The target is a high-potential iron-sulfur protein from Bacteriovoracales: MDRRKFFMSGALGLASLVGARSVLANECKVGAEPAGKKVAKNKERLDYVVNAADAKSHAKYKAGSTCANCKFYKKAKEEGGYAPCPMLANKYVSNCGWCKSYAAAK

The starting binder is a nanobody of 116 residues: EVQLVESGGGLVQAGGSLRLSCAASGSISKIEAMGWYRQAPGKQRVVVASILGDGSTDYSNSVKGRFTISRDNAKNTVYLQMNSLKPEDTAVYYCWLFDDTNVDYWGQGTQVTVSS

Computed backbone of the complex, before any changes:
């Protein structure tokens, strides 16, 4: 995750900021699929998407909802931004992902 | 520790019906989901149906319209009504429970065999 601090120019307000603080603070970067693991695919079940940005038009989607903050995401087994989700047969889901069975973690 | 006990499996002719039951017992934390997986010989274990704590359900495409999952919360028991059975439904069916400590529990499995 490359949240950079690369601000070299004072020319403000035109392009993306110099060295631009990427707006990456709100954009999730989908990691590489973990080798040797079964990984859930886009739309496999439960309207699953690898990146929640692709769920913004879904009737059940609420802003900020990703597998990273879902009660079914098995965070203790996370590898490279993926972890098993029992709703998808314990296949690995992206922590950037979302599905219609999303339930916020406590 | 949670224990899951399945019942209701057996041999049935194609087109027939079976009802599976699974009772959860032991030191049960809050149940987030229960459901059924199945594993045919030489195949991986796959989801058949699930029911969440809020009562919402989901089904694999191969069983939609034929199978119905339900839950008796007072008994911590989940059921799978299996209608219009096909030989392709032959598998060991496993009861599954997921609790609020992020832990899966599995039953020992019950054999369902659908003869043509």
């Amino acid at each position: 995750m490359d949240r950079r601090k690369f601000f070299m120019s004072g020319a403000l307000g035109l392009a993306s900021l110099v060295g631009a603080r990427s707006v990456l603070a709100n954009e999730c970067k989908v990691g590489a699929e973990p080798a040797g693991k079964k990984v859930a695919k886009n739309k496999e079940r439960l309207d699953y998407v690898v990146n929640a940005a692709d769920a913004k038009s879904h009737a059940k989607y609420k802003a900020g909802s990703t597998c990273a903050n879902c009660k079914f995401y098995k965070k203790a087994k996370e590898e490279g931004g993926y972890a098993p989700c029992p709703m998808l047969a314990n296949k690995y889901v992206s922590n950037c992902g979302w599905c219609k069975s999303y339930a916020a973690a406590k | 520790e949670v224990q899951l006990v399945e019942s209701g499996g057996g041999l049935v002719q194609a087109g027939g019906s079976l009802r599976l039951s699974c009772a959860a017992s032991g030191s049960i934390s809050k149940i987030e989901a229960m459901g059924w997986y199945r594993q045919a010989p030489g195949k991986q274990r796959v989801v058949v149906a699930s029911i969440l704590g809020d009562g919402s359900t989901d089904y694999s495409n191969s069983v939609k319209g034929r199978f119905t999952i339900s839950r008796d919360n007072a008994k911590n028991t989940v059921y799978l009504q299996m209608n219009s059975l096909k030989p392709e439904d032959t598998a060991v069916y496993y009861c599954w429970l997921f609790d609020d400590t992020n832990v899966d529990y599995w039953g020992q499995g019950t054999q369902v065999t659908v003869s043509s």

The site lies mostly in loops, where target Phe72, Pro86 and Met87 form a nonpolar patch among the positive side chains of Arg45, Lys71, Lys74 and Lys100. Nothing here is measured; every structure and every effect on binding is computed.

Each candidate adds mutations to the template, the best design so far. Numbering runs sequentially along each chain and follows no antibody scheme. From here on, residues belong to the binder unless marked as the target's.

## Candidate 1: positions 32 and 104

Glu32 in CDR1 forms a salt bridge with target Lys71 and rests on target Phe72. Asp104 in CDR3 pairs with target Lys74 and hydrogen-bonds to target Asn90. Is a variant with Glu32 to Gly and Asp104 to Glu better, worse or the same?

Far worse, by prediction, with no reliable binding pose. Glycine cannot keep the salt bridge, which may contribute.

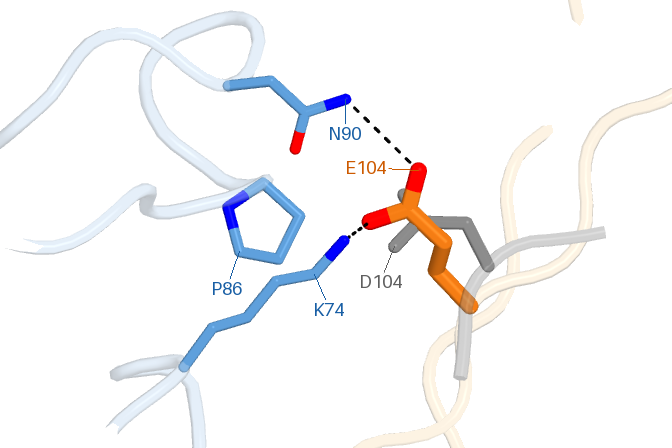
Asp104 to Glu, with the old side chain gray, the new one orange, and target Lys74, Pro86 and Asn90 blue. The close-ups each come from a single predicted structure, whose polar contacts are dashed; the discussion ignores those that don't recur across predictions.

## Candidate 2: positions 32 and 102

Glu32 pairs with target Lys71, while Asn102 in CDR3 bonds to that lysine's backbone and touches target Lys74. Would Glu32 to Asp and Asn102 to Gln make the complex more or less stable?

More stable, in the model. Asp32 keeps the glutamate's contacts, and Gln102 hydrogen-bonds to the backbone of both target Lys71 and Tyr73, plausibly thanks to its longer reach. Ala33 also settles against target Phe72. Both mutations enter the template.

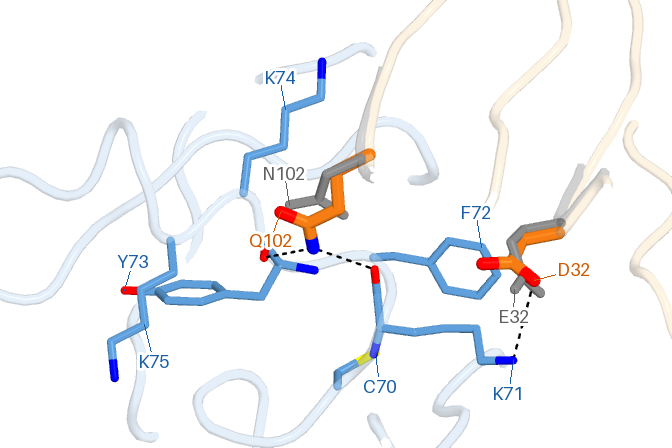
Asn102 to Gln and Glu32 to Asp beside target Lys71, Phe72 and Tyr73.

## Candidate 3: positions 52 and 102

Leu52 in CDR2 lies against target Phe72, Met87 and Ser101, and Gln102 holds the target backbone. Should we expect Leu52 to Pro and Gln102 to Thr to boost binding?

No, expect a steep decline. No convincing pose emerges. Proline may distort CDR2, and threonine may be too short for glutamine's bonds.

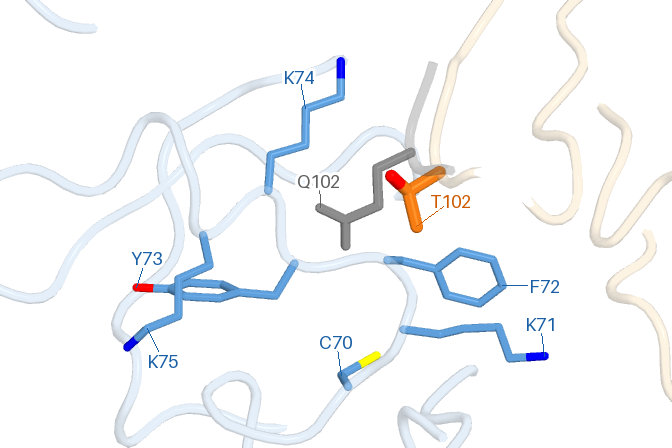
Gln102 to Thr beside target Lys71, Phe72 and Tyr73.

## Candidate 4: positions 58 and 98

Asp58 in CDR2 forms salt bridges with target Arg45 and Lys100, while Phe98 in CDR3 covers target Phe72, Lys74 and Pro86. How does a variant with Asp58 to Trp and Phe98 to Arg compare with the template?

It is predicted to be far worse and cannot be placed with confidence. Removing an acid and adding a base probably suits this positive surface poorly.

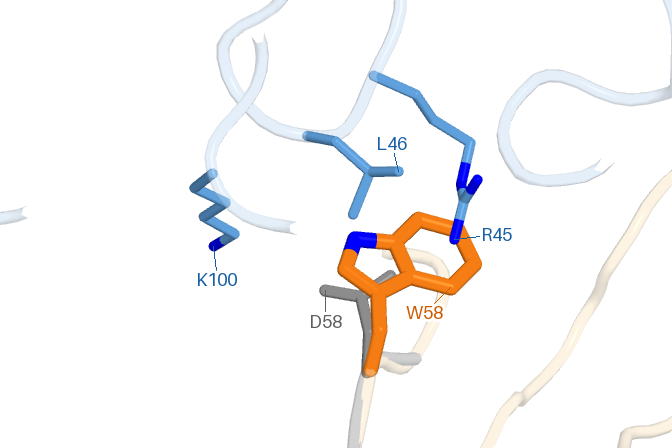
Asp58 to Trp, laid onto the template's pose near target Arg45, Leu46 and Lys100.

## Candidate 5: positions 52 and 104

Leu52 sits on the nonpolar patch, and Asp104 links target Lys74 and Asn90. Would Leu52 to Met and Asp104 to Pro leave the complex more or less stable?

Much less stable, by prediction, with no trustworthy pose. Proline cannot supply the aspartate's polar bonds and may bend CDR3. Methionine's part is unclear.

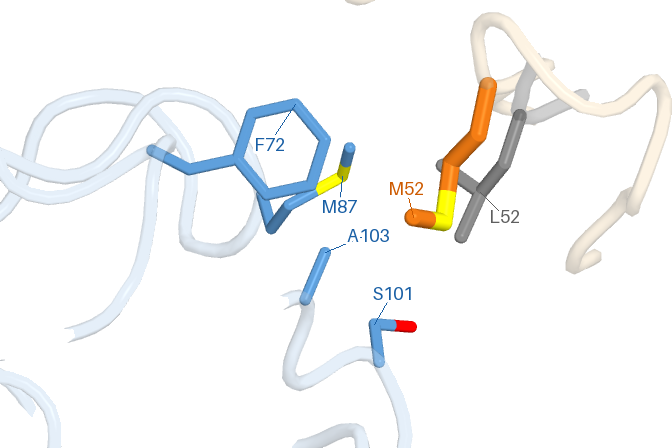
Leu52 to Met near target Phe72, Met87 and Ser101.

## Candidate 6: positions 50 and 98

Ser50 in CDR2 only grazes target Met87, while Phe98 spans target Phe72, Lys74 and Pro86. Are Ser50 to Ile and Phe98 to Ile likely to strengthen binding?

No, a large drop is predicted. Ile50 does lean on target Met87, but Ile98 keeps only target Pro86. The new contact apparently cannot replace the ring's broad coverage.

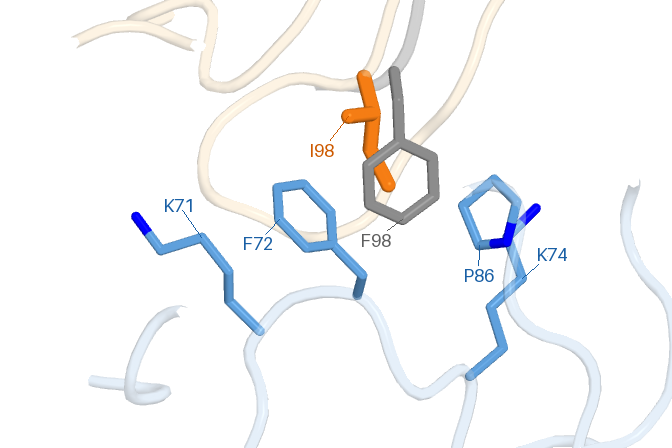
Phe98 to Ile among target Phe72, Lys74 and Pro86.

## Candidate 7: positions 52 and 104

Leu52 touches target Phe72, Met87 and Ser101, and Asp104 bonds to target Lys74 and Asn90. Is the binder better or worse with Leu52 to Phe and Asp104 to Val?

Far worse in the model, which finds no dependable pose. Valine's side chain cannot hydrogen-bond, and the new ring may crowd the patch.

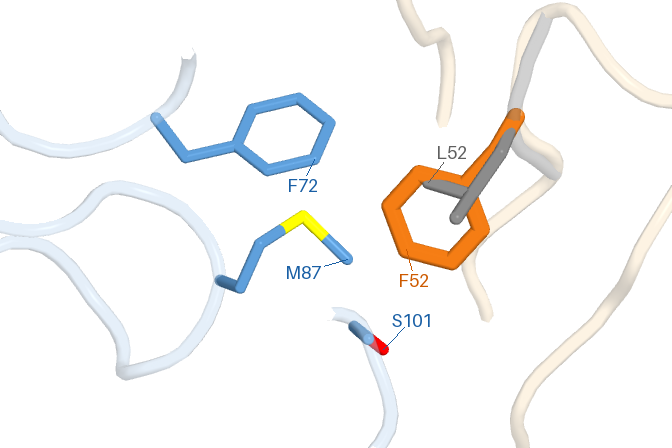
Leu52 to Phe, laid onto the template's pose near target Phe72, Met87 and Ser101.

## Candidate 8: positions 98 and 104

Phe98 and Asp104 both meet target Lys74, one by packing and the other by charge. Would Phe98 to Trp and Asp104 to Gly raise or lower the complex's stability?

Predicted stability falls sharply. Trp98 keeps the ring's contacts and adds a hydrogen bond to the backbone of target Lys71, but Gly104 makes no lasting contact. Losing the bonds to target Lys74 and Asn90 is a likely cost.

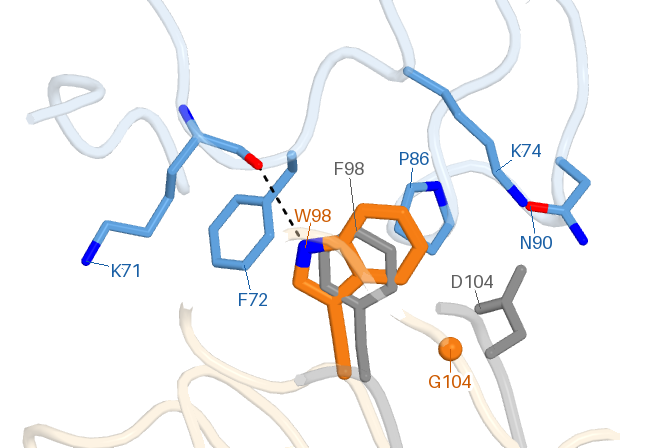
Phe98 to Trp and Asp104 to Gly with target Lys71, Phe72, Lys74, Pro86 and Asn90.

## Candidate 9: positions 33 and 98

Ala33 in CDR1 and Phe98 both rest on target Phe72. Should Ala33 to Ser and Phe98 to Tyr improve binding?

No, expect a large decline. Both residues still touch target Phe72, and Tyr98 bonds to the backbone of target Lys71 but leaves target Lys74. Asp32 loses target Phe72, and Asp58 loses target Leu46. The added hydroxyls may unsettle the fit around the nonpolar patch.

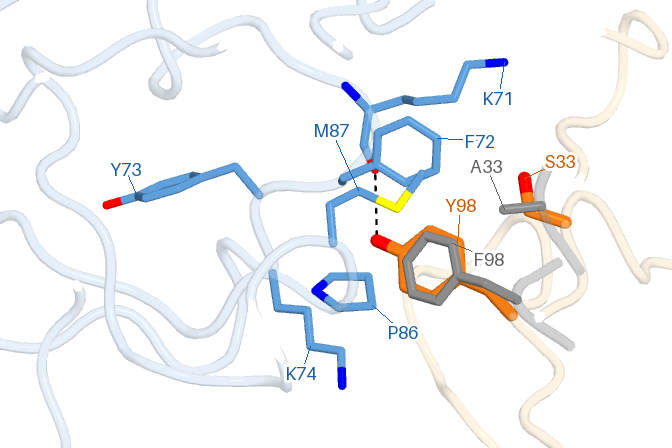
Phe98 to Tyr and Ala33 to Ser near target Lys71, Phe72, Lys74 and Pro86.

## Candidate 10: positions 33 and 98

Starting from the same pair on target Phe72, is a variant with Ala33 to Met and Phe98 to Tyr better, worse or the same?

Far worse, by prediction. Met33 reaches target Phe72, Pro86 and Met87, and Tyr98 keeps the ring's contacts, while Asp58 loses its salt bridge to target Lys100. These contacts do not readily explain so large a drop.

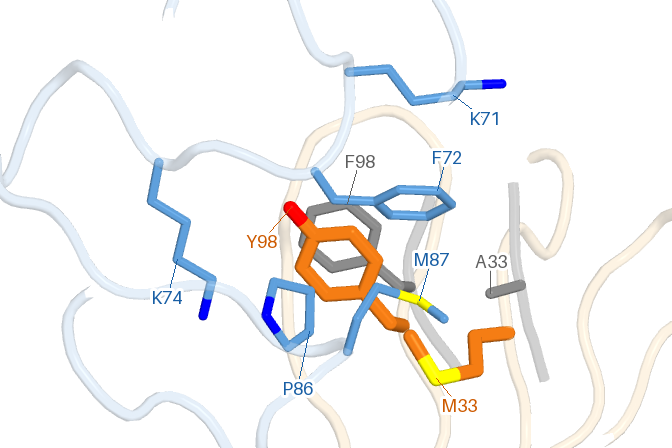
Phe98 to Tyr and Ala33 to Met near target Phe72, Pro86 and Met87.

## Candidate 11: positions 98 and 104

Phe98 lies against target Lys74, whose charge Asp104 balances. Would the complex be more or less stable with Phe98 to Pro and Asp104 to Glu?

Less stable, in the model. Glu104 keeps the polar bonds, but Pro98 touches only target Phe72 and Pro86. The pose shifts, and framework Tyr37 loses target Ala89, perhaps because proline reshapes CDR3.

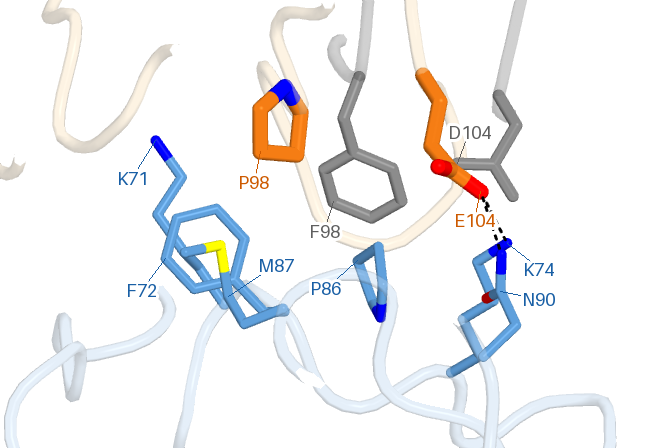
Phe98 to Pro and Asp104 to Glu with target Phe72, Lys74, Pro86 and Asn90.

## Candidate 12: positions 96 and 98

Trp96 in CDR3 covers target Pro86 and Met87, sharing the proline with Phe98. Can we expect a boost from Trp96 to Phe and Phe98 to Ile?

No, predicted binding is far weaker. Phe96 just brushes target Met87, and Ile98 trades target Lys74 for Met87, which Leu52 no longer touches. Despite new contacts elsewhere, two smaller side chains probably fill the center less well.

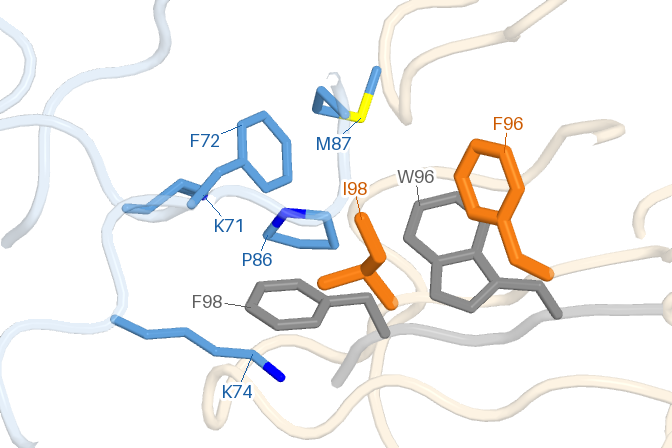
Phe98 to Ile and Trp96 to Phe against target Phe72, Lys74, Pro86 and Met87.

## Candidate 13: positions 52 and 102

Leu52 reaches target Phe72, Met87 and Ser101, and Gln102 bonds to the target backbone. Do Leu52 to Val and Gln102 to His make a better or worse binder?

A worse one, by prediction. His102 preserves the backbone bonds, but Val52 falls short of target Ser101, and Ala33 leaves target Phe72. Looser packing is a plausible cause.

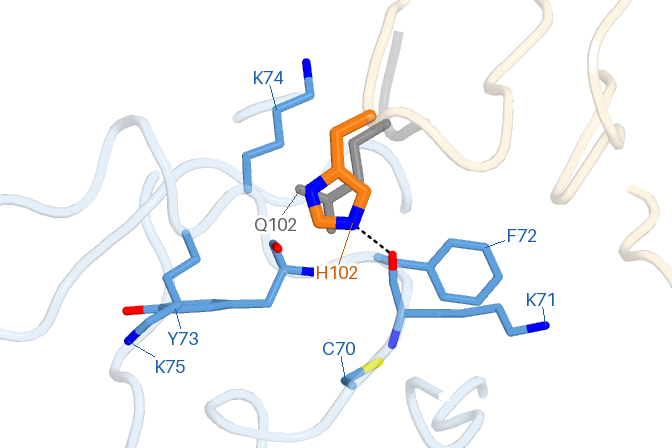
Gln102 to His beside target Lys71, Tyr73 and Lys74.

## Candidate 14: positions 58 and 104

Asp58 pairs with target Arg45 and Lys100, and Asp104 with target Lys74. Would Asp58 to Tyr and Asp104 to Gln make the complex more or less stable?

More stable, in the model. Tyr58 lies along target Leu46, Lys100 and Ser101 and bonds to that lysine's backbone. Gln104 hydrogen-bonds to target Lys74 and Asn90. Val47 and Ser50 also gain packing with target Leu88 and Met87, respectively. Together these contacts seem to outweigh the lost salt bridges, and both mutations join the template.

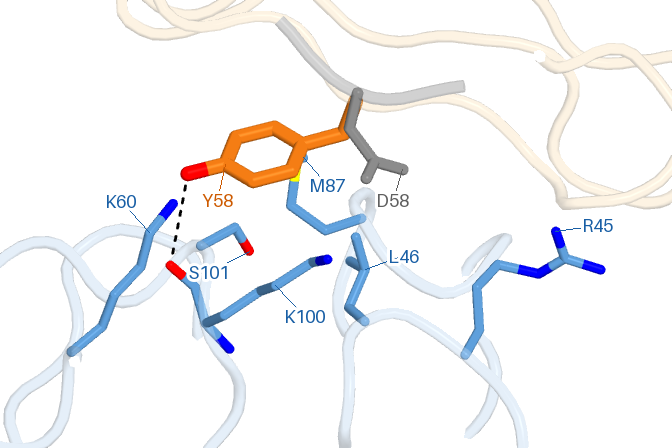
Asp58 to Tyr near target Arg45, Leu46, Lys100 and Ser101.

## Candidate 15: positions 33 and 58

Ala33 touches target Phe72, and Tyr58 spans target Leu46, Lys100 and Ser101. Should Ala33 to Gly and Tyr58 to His boost binding?

No, expect a steep fall. Gly33 hardly reaches target Phe72, while His58 bonds to target Ser101 but loses target Lys100. Thinner packing at either position could be responsible.

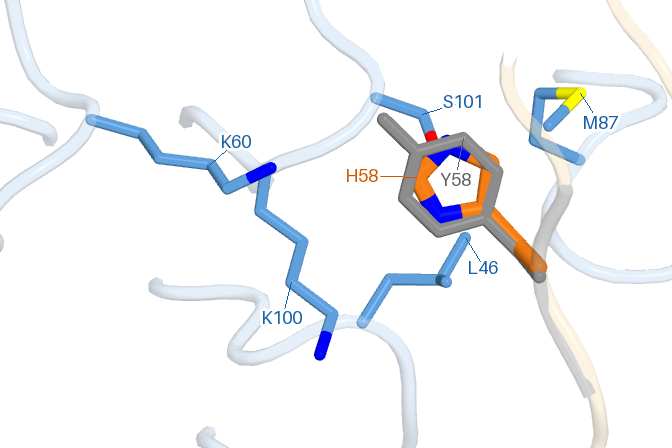
Tyr58 to His near target Leu46, Lys100 and Ser101.

## Candidate 16: positions 33 and 58

With Ala33 on target Phe72 and Tyr58 against target Lys100, is a variant carrying Ala33 to Glu and Tyr58 to Arg better or worse?

Far worse, by prediction, and without a credible pose. Glutamate may push a charge into the nonpolar patch, and arginine may be repelled by target Arg45 and Lys100.

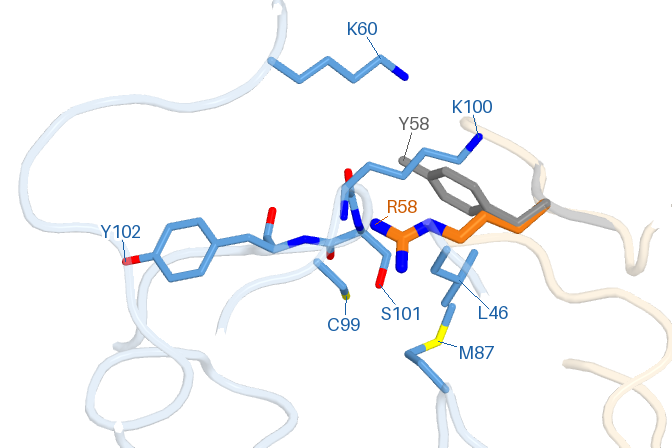
Tyr58 to Arg, laid onto the template's pose near target Leu46, Lys100 and Ser101.

## Candidate 17: positions 57 and 58

Thr57 in CDR2 has no persistent target contact, while Tyr58 touches target Leu46, Lys100 and Ser101. Would Thr57 to Ile and Tyr58 to Asp make the complex more or less stable?

More stable, in the model, and both enter the template. Asp58 regains its salt bridge with target Arg45 and touches target Leu46. Ile57 makes no steady contact, so any contribution is probably indirect. Because the mutations come together, this does not show that aspartate alone beats tyrosine.

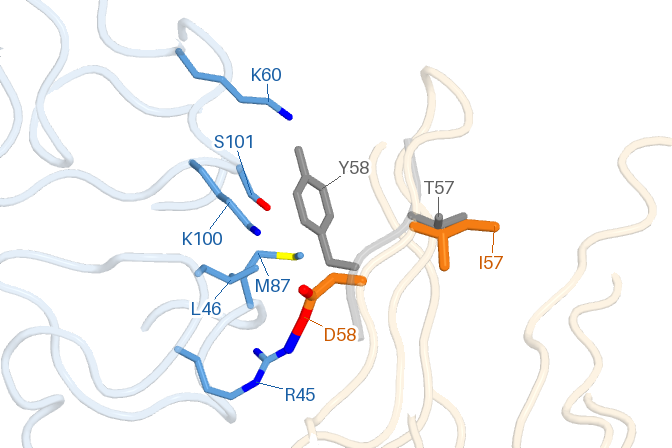
Tyr58 to Asp and Thr57 to Ile near target Arg45, Leu46 and Lys100.

## What the target wants

The best design overall is candidate 17: EVQLVESGGGLVQAGGSLRLSCAASGSISKIDAMGWYRQAPGKQRVVVASILGDGSIDYSNSVKGRFTISRDNAKNTVYLQMNSLKPEDTAVYYCWLFDDTQVQYWGQGTQVTVSS

It carries Glu32 to Asp, Thr57 to Ile, Asn102 to Gln and Asp104 to Gln. It is predicted to bind far better than the starting nanobody, and its interface is modelled with confidence.

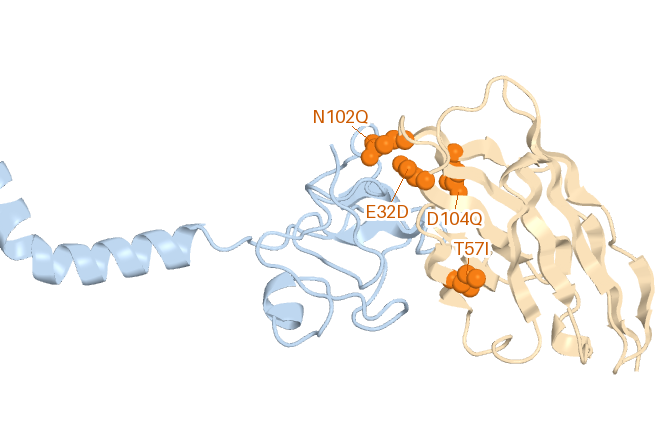
The final complex, with the target pale blue, the binder pale orange and the side chains that differ from the start as orange spheres.

At the center, the predictions favor Trp96, Phe98 and Leu52 over the patch formed by target Phe72, Pro86 and Met87, with a small Ala33 alongside. Every candidate that changes one of these fares worse, although mutations always come in pairs, so individual blame is uncertain. Framework Tyr37 and Val47 extend the interface onto target Ala89 and its neighbors.

Around that center, the predictions favor polar partners. A short acid at position 32 meets target Lys71, and glutamine at 102 holds the backbone of target Lys71 and Tyr73. Position 104 suits a side chain that hydrogen-bonds with target Lys74 and Asn90, and it need not be charged. Position 58 accepts aspartate facing target Arg45 or tyrosine lying along target Lys100.

The predictions argue against adding arginine opposite this positive surface, putting glycine or proline at contact positions, and resizing the central side chains, even when that adds contacts.